The target was the SUF system FeS cluster assembly SufBD core domain-containing protein from Muribaculaceae. Its site was a mostly helical surface with a short loop, and the binder was a nanobody (VHH).

Target sequence: MGDNGTGNKRLVISQQERMALTIVHGAGCTKEERLPADIEIREGGSLEIVIVSLSGGDSAADGGFSLATDIRLTGENASCRIYGAAICKGNDGTEMKINVRHLAENCTSTQSFRTIASGNAKCGFHGKITVAPGAQRTEAYQESHGILLSENARIETLPQLEIYADDVKCSHGATIGKLDENQIFYMRSRGISEKNARDILLRAFVSPIIGMIHEDTDKERIGLHVDNLLISI

Starting nanobody: QVQLVESGGGLVQAGGSLRLSCAASGSTRIDILMGWYRQAPGKERELVAAILGSSTLKYYADSVKGRFTISRDNAKNTVYLQMNSLKPEDTAVYYCAALHLASPEDYWGQGTQVTVSS

The predicted pose of the binder on its target:
């Protein structure tokens, strides 16, 4: 639990190997898993990571949840997809630092994060994409979206692109805001109470990430914890 | 384009039960709010129950809580409304609706009559 993936952990995705990882922290966590600090993905290898951090687990999380990983796409046609969701309240602190480095041609990566913060929570996502010289035909996308539910909550999003090749498709984007008042009004005009409209919109906001959880039993279990958390937030 | 077809309405005695079905066809169903509305003669259409397709969250009008249950079978793209302990005031045309959360587009079925006799 205190190990945040620093130091002597390394993962290598072999040629043509496919791997999927689900990292759960807080509510819904049944087995502590840590993301290696250094990940190499070789030719044709593929890695999909889903990270879910939900406030309110059984164990105390002093200082909150912290994760840092450096992912290197070292062989041609390697791919990496990272999906993250965080729902934070109270005095939760989360920090996610993801660096994806494209070192070979024809590699693809995606980073997609969605954060809901309430109370005095502080949630950070620091995503970086580096495309080395010679890593031509790279496709790399990064997005981070956050919803603030209280005046004292903070979401920090620091996406960075460092592109040193010229035949690439890369983009990044980040938004932080409140629930869309137009969508709430719209749902109320259809007879849905403001409380229910809020719950629905928050759940739908994280559904794309929760839907990426590979194992169906984990997806269902985590989805229930999300539903219960959103009712009380 | 989404098409919705309701079935299961009919005449029932007070205290009885009915099960409504709403079969959906057309585009994807991810993150669409599916719901049941009803409209009694001379009254405005009101939401009865709703379910979000990607979760287990269910919402009910106060007047039907504990008596009605909404459920979903994603493999069949079908939403159900189990109506128990029916009362004469539940008499209405029941409509199935598909509501996009990010778009003003709503899709409605033709309605199915539910009549509860005393």
């Amino acid at each position: 639990m205190g190990d945040n993936g620093t130091g002597n952990k390394r993962l290598v995705i072999s040629q043509q190997e496919r791997m999927a990882l689900t990292i759960v922290h807080g509510a819904g966590c049944t087995k502590e898993e840590r993301l290696p600090a250094d990940i190499e993905i070789r030719e044709g290898g593929s890695l999909e990571i889903v990270i879910v951090s939900l406030s309110g687990g059984d164990s105390a999380a002093d200082g909150g949840f912290s994760l840092a990983t450096d992912i290197r796409l070292t062989g041609e046609n390697a791919s990496c997809r990272i999906y993250g969701a965080a729902i934070c309240k109270g005095n939760d602190g989360t920090e996610m630092k993801i660096n994806v480095r494209h070192l070979a041609e024809n590699c693809t990566s995606t980073q997609s994060f969605r954060t809901i913060a309430s109370g005095n929570a502080k949630c950070g996502f620091h995503g970086k994409i580096t495309v080395a010289p010679g890593a031509q035909r790279t496709e790399a996308y990064q997005e981070s979206h956050g919803i603030l539910l209280s005046e004292n909550a903070r979401i920090e999003t620091l996406p960075q692109l460092e592109i040193y090749a010229d035949d690439v498709k890369c983009s990044h984007g980040a938004t932080i805001g409140k629930l869309d008042e137009n969508q709430i009004f719209y749902m109320r005009s259809r007879g849905i109470s403001e409380k229910n409209a809020r719950d629905i919109l928050l759940r739908a906001f994280v559904s794309p990430i929760i839907g990426m959880i590979h194992e169906d039993t984990d997806k269902e279990r985590i989805g229930l914890h999300v539903d219960n958390l959103l009712i009380s937030i | 384009q989404v098409q919705l077809v309701e079935s299961g309405g009919g005449l029932v005695q007070a205290g009885g039960s009915l099960r409504l079905s709403c079969a959906a066809s057309g585009s994807t169903r991810i993150d669409i709010l599916m719901g049941w509305y009803r409209q009694a003669p001379g009254k405005e259409r009101e939401l009865v129950a709703a379910i979000l397709g990607s979760s287990t969250l269910k919402y009910y009008a106060d007047s039907v809580k504990g008596r009605f249950t909404i459920s979903r079978d994603n493999a069949k793209n079908t939403v159900y409304l189990q109506m128990n302990s029916l009362k004469p005031e539940d008499t209405a045309v029941y409509y199935c609706a598909a509501l996009h959360l990010a778009s003003p587009e709503d899709y409605w079925g033709q309605g199915t009559q539910v009549t509860v006799s005393s």

On the target, the site ran from Gln183, Tyr186, Met187 and Arg190 through the Gly191–Ser193 loop to helical residues including Asn196, Ile200, Arg203 and Asp227. Numbering is sequential along each chain and follows no antibody scheme. All structures and binding effects were predicted by computation, not measured. Every substitution was made in the binder, on the running best.

## Trial 1

In CDR3, Leu99 to Glu was paired with Ser103 to Lys. Leu99 had rested against target Arg190, which the Ser103 backbone hydrogen-bonded. The predicted interaction lost a great deal of strength against the starting design. No reliable pose emerged, so contacts could not explain the loss.

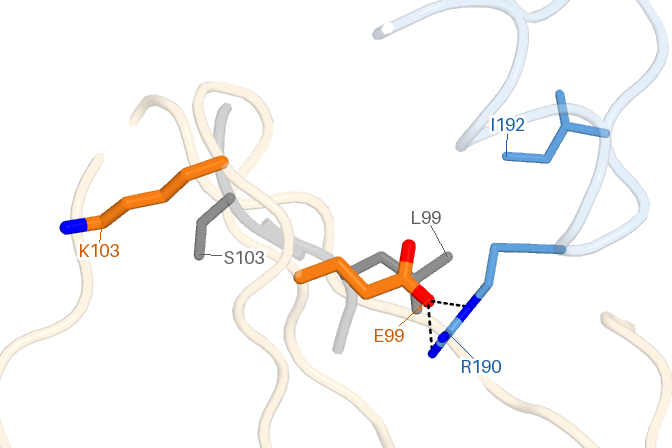
Leu99 to Glu and Ser103 to Lys, with old side chains gray, new ones orange, and target Arg190 and Ile192 blue. The close-ups each come from a single predicted structure, whose polar contacts are dashed; the text goes by what most predictions agree on, which may be fewer bonds.

## Trial 2

Leu33 to Ile changed a CDR1 residue touching target Ile200, and Tyr59 to Asn a CDR2 residue lying against Asn196, Asp199 and Ile200. Predicted binding got better, and this became the running best.

Ile33 kept target Ile200 and added Met187 and Ile192. Asn59 touched Ile192 and hydrogen-bonded to Asn196 and the Ser193 backbone. Broader hydrophobic packing, a small amide suited to the loop's polar groups, or both may have helped.

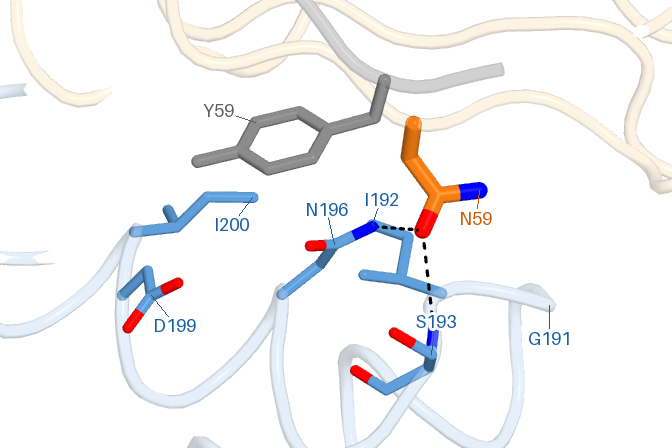
Tyr59 to Asn, with target Ile192, Ser193, Asn196, Asp199 and Ile200.

## Trial 3

Ile33 to Val came with Leu99 to Arg. Ile33 had contacted target Met187, Ile192 and Ile200, and Leu99 had contacted Tyr186 and Arg190. Modelled with the target, the variant seemed a far weaker binder and could not be placed confidently. Repulsion between binder Arg99 and target Arg190 was one possible cause.

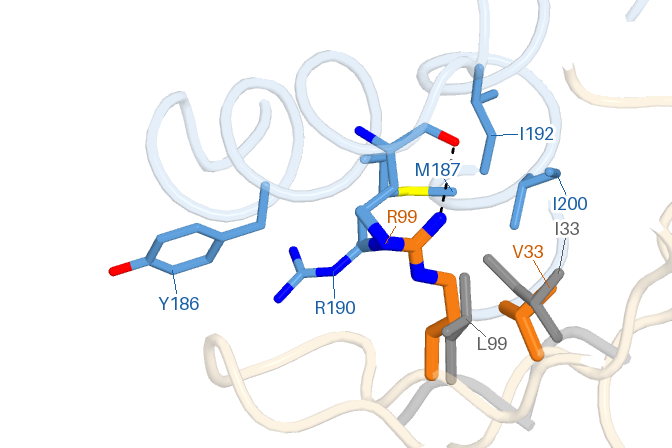
Leu99 to Arg and Ile33 to Val, with target Tyr186, Met187, Arg190, Ile192 and Ile200.

## Trial 4

Asn59 to Asp altered the partner of target Ile192, Ser193 and Asn196. Leu101 to Gly changed a CDR3 residue that touched Met187 and bonded to Gln183 through its backbone. The result was likely a poorer binder than the running best.

Asp59 still hydrogen-bonded to target Ser193 and Asn196, but Gly101 only grazed its neighbours, making lost leucine packing the more plausible cause.

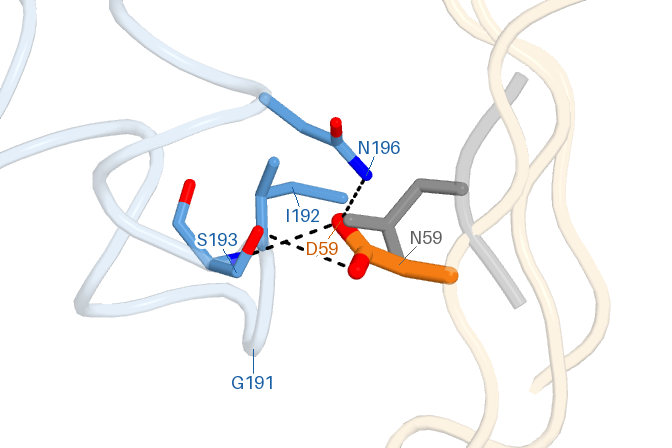
Asn59 to Asp, with target Gly191, Ile192, Ser193 and Asn196.

## Trial 5

Ser55 to Lys and Thr56 to Tyr enlarged two CDR2 residues. Ser55 had touched target Arg203, while Thr56 had touched Leu224 and hydrogen-bonded to Asp227 through both backbone and side chain. The computed interaction lost strength. Neither new residue held a steady contact, suggesting that the larger side chains fitted poorly here.

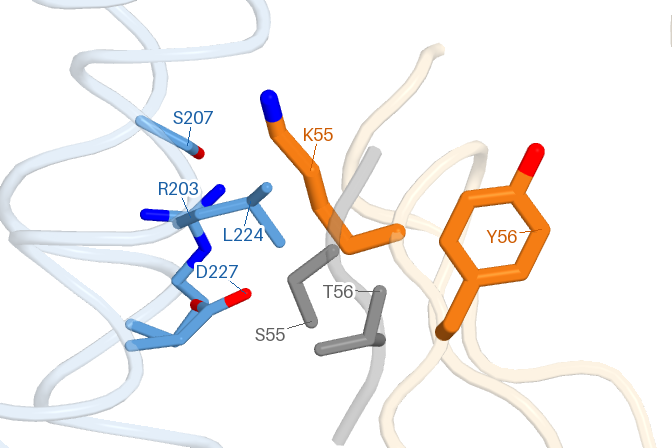
Thr56 to Tyr and Ser55 to Lys, with target Arg203, Ser207, Leu224 and Asp227.

## Trial 6

Leu52 to Val shortened a CDR2 side chain lying on target Ile200 and Arg203. Asp106 to Asn neutralized a CDR3 residue with a salt bridge to Arg190 and a hydrogen bond to Tyr186. Predicted binding got worse.

Val52 reached only target Ile200, and Asn106 hydrogen-bonded to Arg190 but lost Tyr186. Either reduced packing or the altered polar contacts could have been responsible.

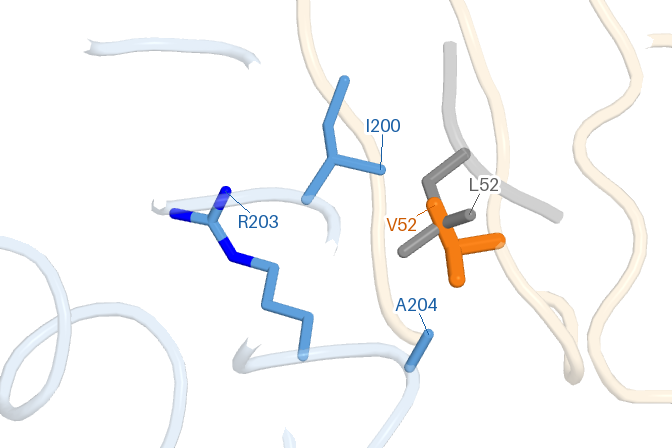
Leu52 to Val, with target Ile200, Arg203 and Ala204.

## Trial 7

Ser55 to Lys, at the contact with target Arg203, was paired with Leu57 to Tyr. In CDR2, Leu57 had nestled among target Asp199, Ile200, Arg203, Asp227 and Ile231. The modelled variant seemed a weaker binder.

Lys55 again found no stable partner, and Tyr57 retained only Ile200 and Arg203. The flat ring may have fitted less well than branched leucine.

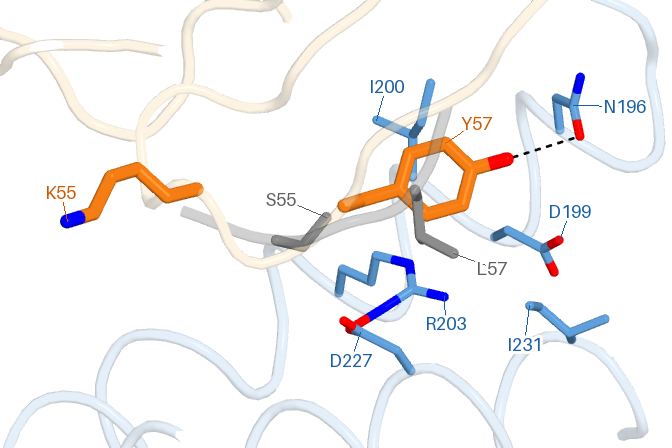
Leu57 to Tyr and Ser55 to Lys, with target Asp199, Ile200, Arg203, Asp227 and Ile231.

## Trial 8

His100 to Asp and Pro104 to Leu changed CDR3 beside target Tyr186, which His100 had brushed and Pro104 had leaned on. This was likely a better binder, and both substitutions were carried forward.

The Asp100 backbone hydrogen-bonded to target Tyr186, Leu104 covered Gln183 and Tyr186, and binder Leu101 also reached Tyr186. The loop probably enclosed the tyrosine more closely, though neither substitution was tested alone.

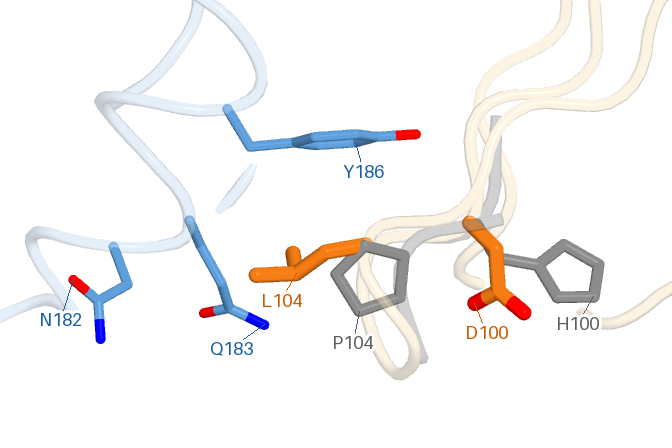
Pro104 to Leu and His100 to Asp, with target Asn182, Gln183 and Tyr186.

## Trial 9

Ser54 to Gly removed a CDR2 hydroxyl bonded to target Ser207, and Thr56 to Ser trimmed the residue meeting Leu224 and Asp227. The predicted interaction kept about the same strength, and the running best stayed unchanged.

The Gly54 backbone bonded to target Arg203. Ser56 lost Leu224 but kept the Asp227 bonds, suggesting that threonine's hydroxyl mattered more than its methyl.

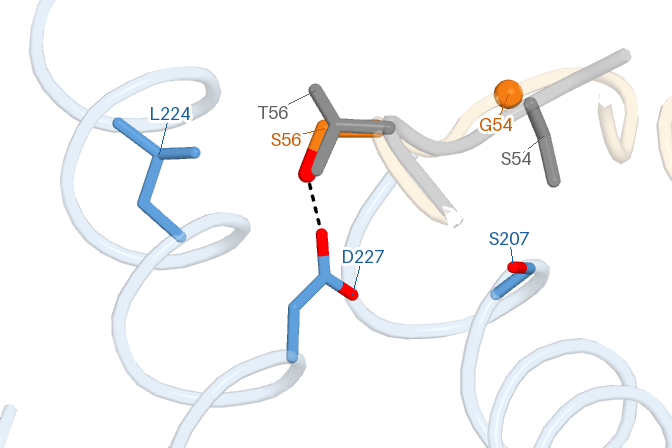
Thr56 to Ser and Ser54 to Gly, with target Ser207, Leu224 and Asp227.

## Trial 10

Leu57 to Phe came with Leu104 to Val. In this comparison, Leu57 had touched target Asp199, Arg203 and Asp227, and Leu104 had touched Gln183 and Tyr186. Computed binding got worse.

Phe57 met only target Ile200 and Arg203, as tyrosine had, and Val104 lost Gln183. Both positions seemed better suited to leucine's shape, although their effects were not separated.

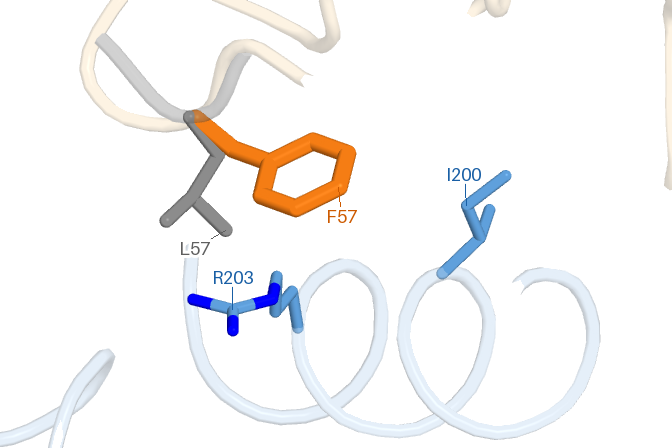
Leu57 to Phe, with target Ile200 and Arg203 and the old binder laid onto the new pose.

## Trial 11

Thr56 to Val removed the hydroxyl bonded to target Asp227, and Asn59 to His replaced the amide bonded to Asn196. In the modelled complex, the variant appeared to bind more weakly.

Val56 lost target Asp227 and Leu224 and touched Lys219 instead. His59 bonded to Asn196 and Asp199, while binder Ile33 and framework Leu47 lost contact with the target loop. Losing either the Asp227 bonds or the loop packing could explain the decline.

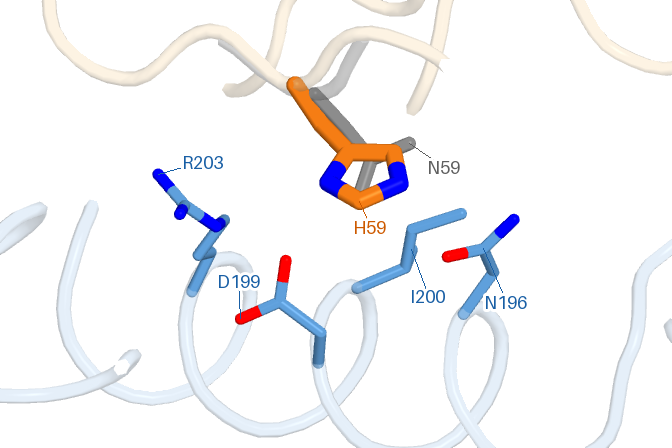
Asn59 to His, with target Asn196 and Asp199 and the old binder laid onto the new pose.

## Trial 12

Ser54 to Arg replaced the partner of target Ser207, and Leu104 to Gly removed the side chain covering Gln183 and Tyr186. This was likely a poorer binder than the running best.

Arg54 made no lasting contact, and Gly104 only skimmed target Tyr186 and Arg190. Lost packing, or an added positive charge near Arg203, may have been the cost.

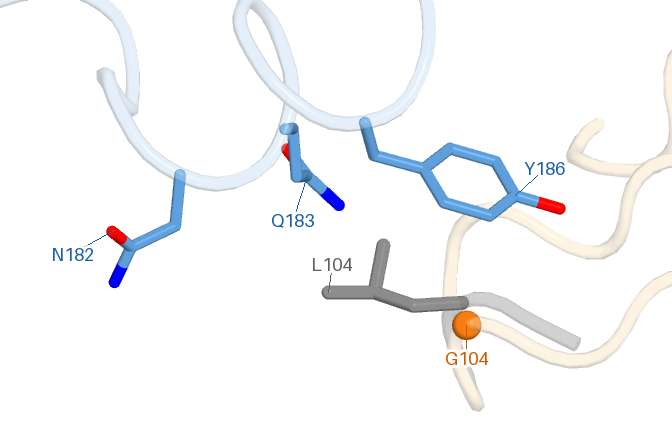
Leu104 to Gly, with target Asn182, Gln183 and Tyr186.

## Trial 13

Ser55 to Asp changed a contact with target Arg203, and Asp106 to Lys reversed the charge facing Tyr186 and Arg190. The predicted interaction weakened sharply, leaving no trustworthy pose. Lysine may have repelled Arg190, but there were no contacts to confirm this.

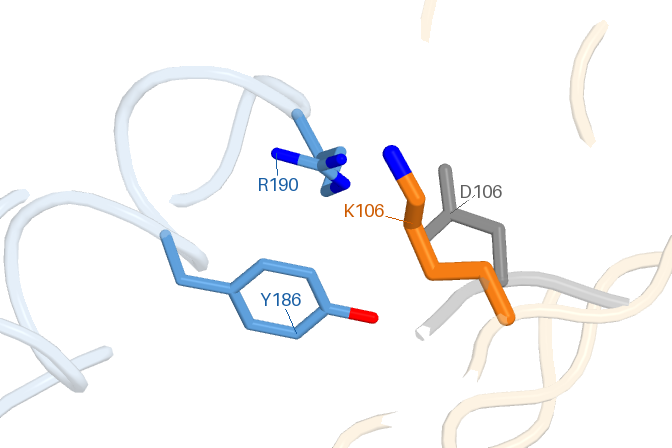
Asp106 to Lys, with target Tyr186 and Arg190 and the variant laid onto the earlier design's pose.

## Trial 14

Gly53 to Ala was paired with Ser54 to Gly in CDR2. Gly53 had lacked a steady partner, and Ser54 had bonded to target Ser207. Predicted binding got better, and the variant became the running best.

Ala53 also made no consistent contact, while the Gly54 backbone bonded to target Arg203. That bond had appeared in trial 9 without a gain, so contacts alone did not explain the result. Moving the glycine may have favored a better loop shape.

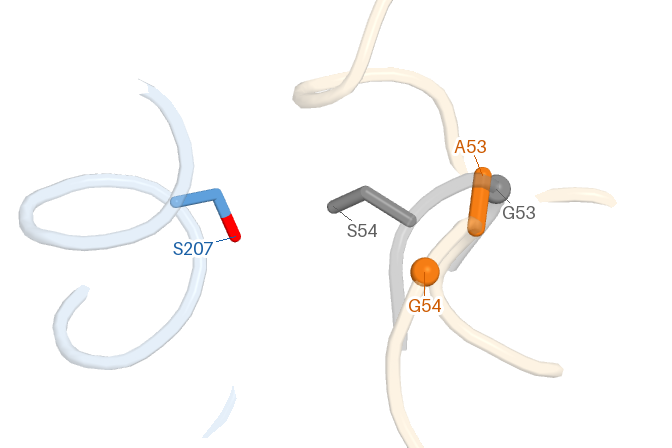
Ser54 to Gly and Gly53 to Ala, with target Ser207.

## Trial 15

Glu105 to Val and Asp106 to Ser removed two CDR3 charges. The Glu105 backbone had bonded to target Tyr186, while Asp106 had bonded to Tyr186 and formed the Arg190 salt bridge. The modelled variant seemed about equal as a binder and was not carried forward.

Val105 kept the backbone bond, and Ser106 hydrogen-bonded to both target residues. In this pairing, the salt bridge appeared dispensable.

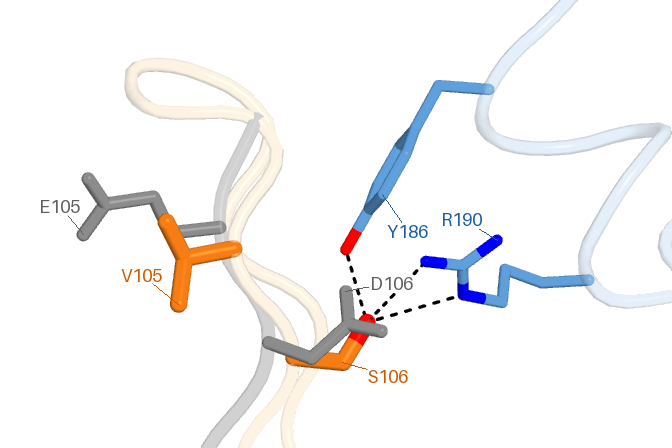
Asp106 to Ser and Glu105 to Val, with target Tyr186 and Arg190.

## Trial 16

Asp31 to Ala changed a CDR1 residue that scarcely reached target Ala204. Leu101 to Gly removed a side chain lying against Tyr186, Met187 and Leu201. The result was likely a poorer binder.

Ala31 settled against target Ala204, but Gly101 kept only its backbone bond to Gln183. As in trial 4, lost hydrophobic packing was the probable cause.

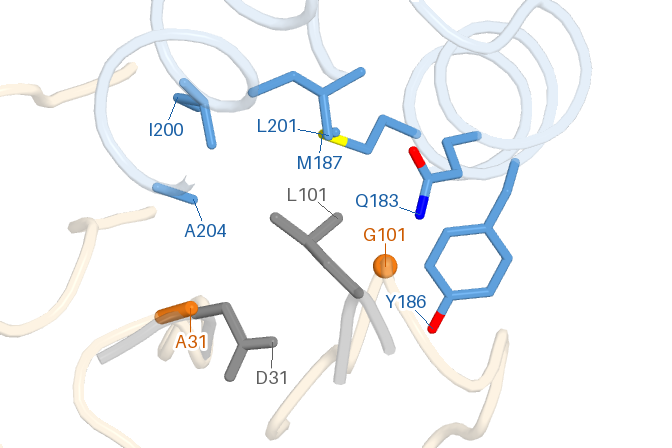
Leu101 to Gly and Asp31 to Ala, with target Gln183, Tyr186, Met187, Leu201 and Ala204.

## Trial 17

Leu57 to Glu came with Asp100 to Asn. Leu57 had sat among target Asp199, Ile200, Arg203, Asp227 and Ile231, and the Asp100 backbone had bonded to Tyr186. The computed interaction lost much of its strength.

Glu57 retained only target Arg203, which binder Gly54 and Ser55 both lost, and Asn100 hardly reached Tyr186. A carboxylate probably fitted badly among isoleucines and aspartates.

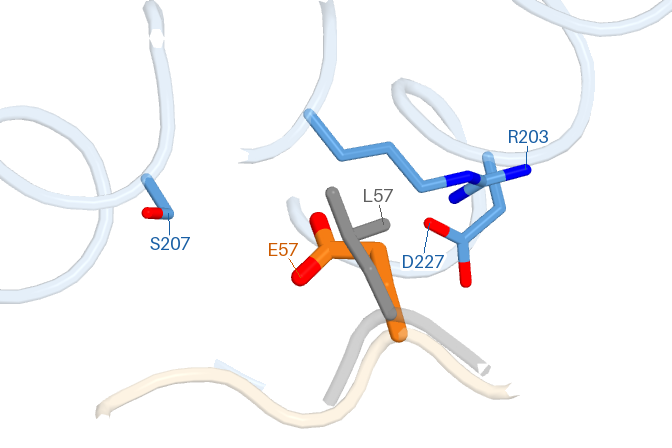
Leu57 to Glu, with target Arg203, Ser207 and Asp227 and the old binder laid onto the new pose.

## Overall best design

The design from trial 14 was the overall best, carrying Leu33 to Ile, Gly53 to Ala, Ser54 to Gly, Tyr59 to Asn, His100 to Asp and Pro104 to Leu. It was predicted to bind far better than the start, with moderate confidence in its modelled interface.

Final sequence: QVQLVESGGGLVQAGGSLRLSCAASGSTRIDIIMGWYRQAPGKERELVAAILAGSTLKNYADSVKGRFTISRDNAKNTVYLQMNSLKPEDTAVYYCAALDLASLEDYWGQGTQVTVSS

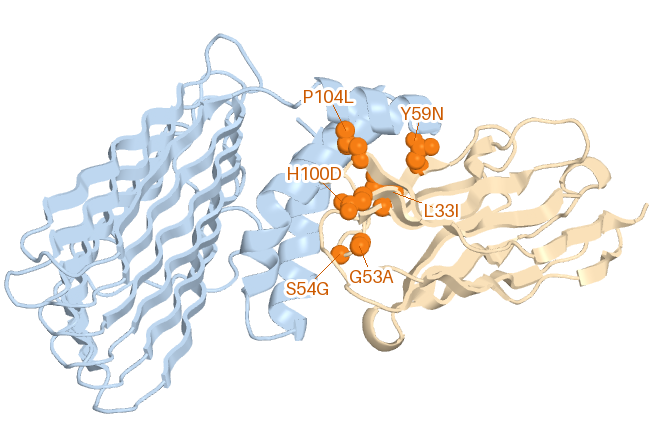
The whole final complex, with the target pale blue, the binder pale orange and side chains that differ from the start as orange spheres.

## What the predictions favored

Because substitutions came in pairs, preferences at single positions remained inferences. The predictions favored aliphatic packing: binder Ile33 against target Met187, Ile192 and Ile200, binder Leu52 and Leu57 around Ile200 and Arg203, and binder Leu99, Leu101 and Leu104 around Tyr186.

They also favored compact polar binder residues: a hydroxyl at 56 for target Asp227, Asn at 59 for Ser193 and Asn196, and Asp or Ser at 106 for Tyr186 and Arg190. Binder positions 53 to 55 did best small, and Gly54 and Asp100 bonded through their backbones.

The binder changes to avoid, on these predictions, were a charge at 99, an acid or aromatic ring at 57, shorter side chains at 52, 101 or 104, bulky residues at 54 to 56, and a positive charge at 106 facing target Arg190.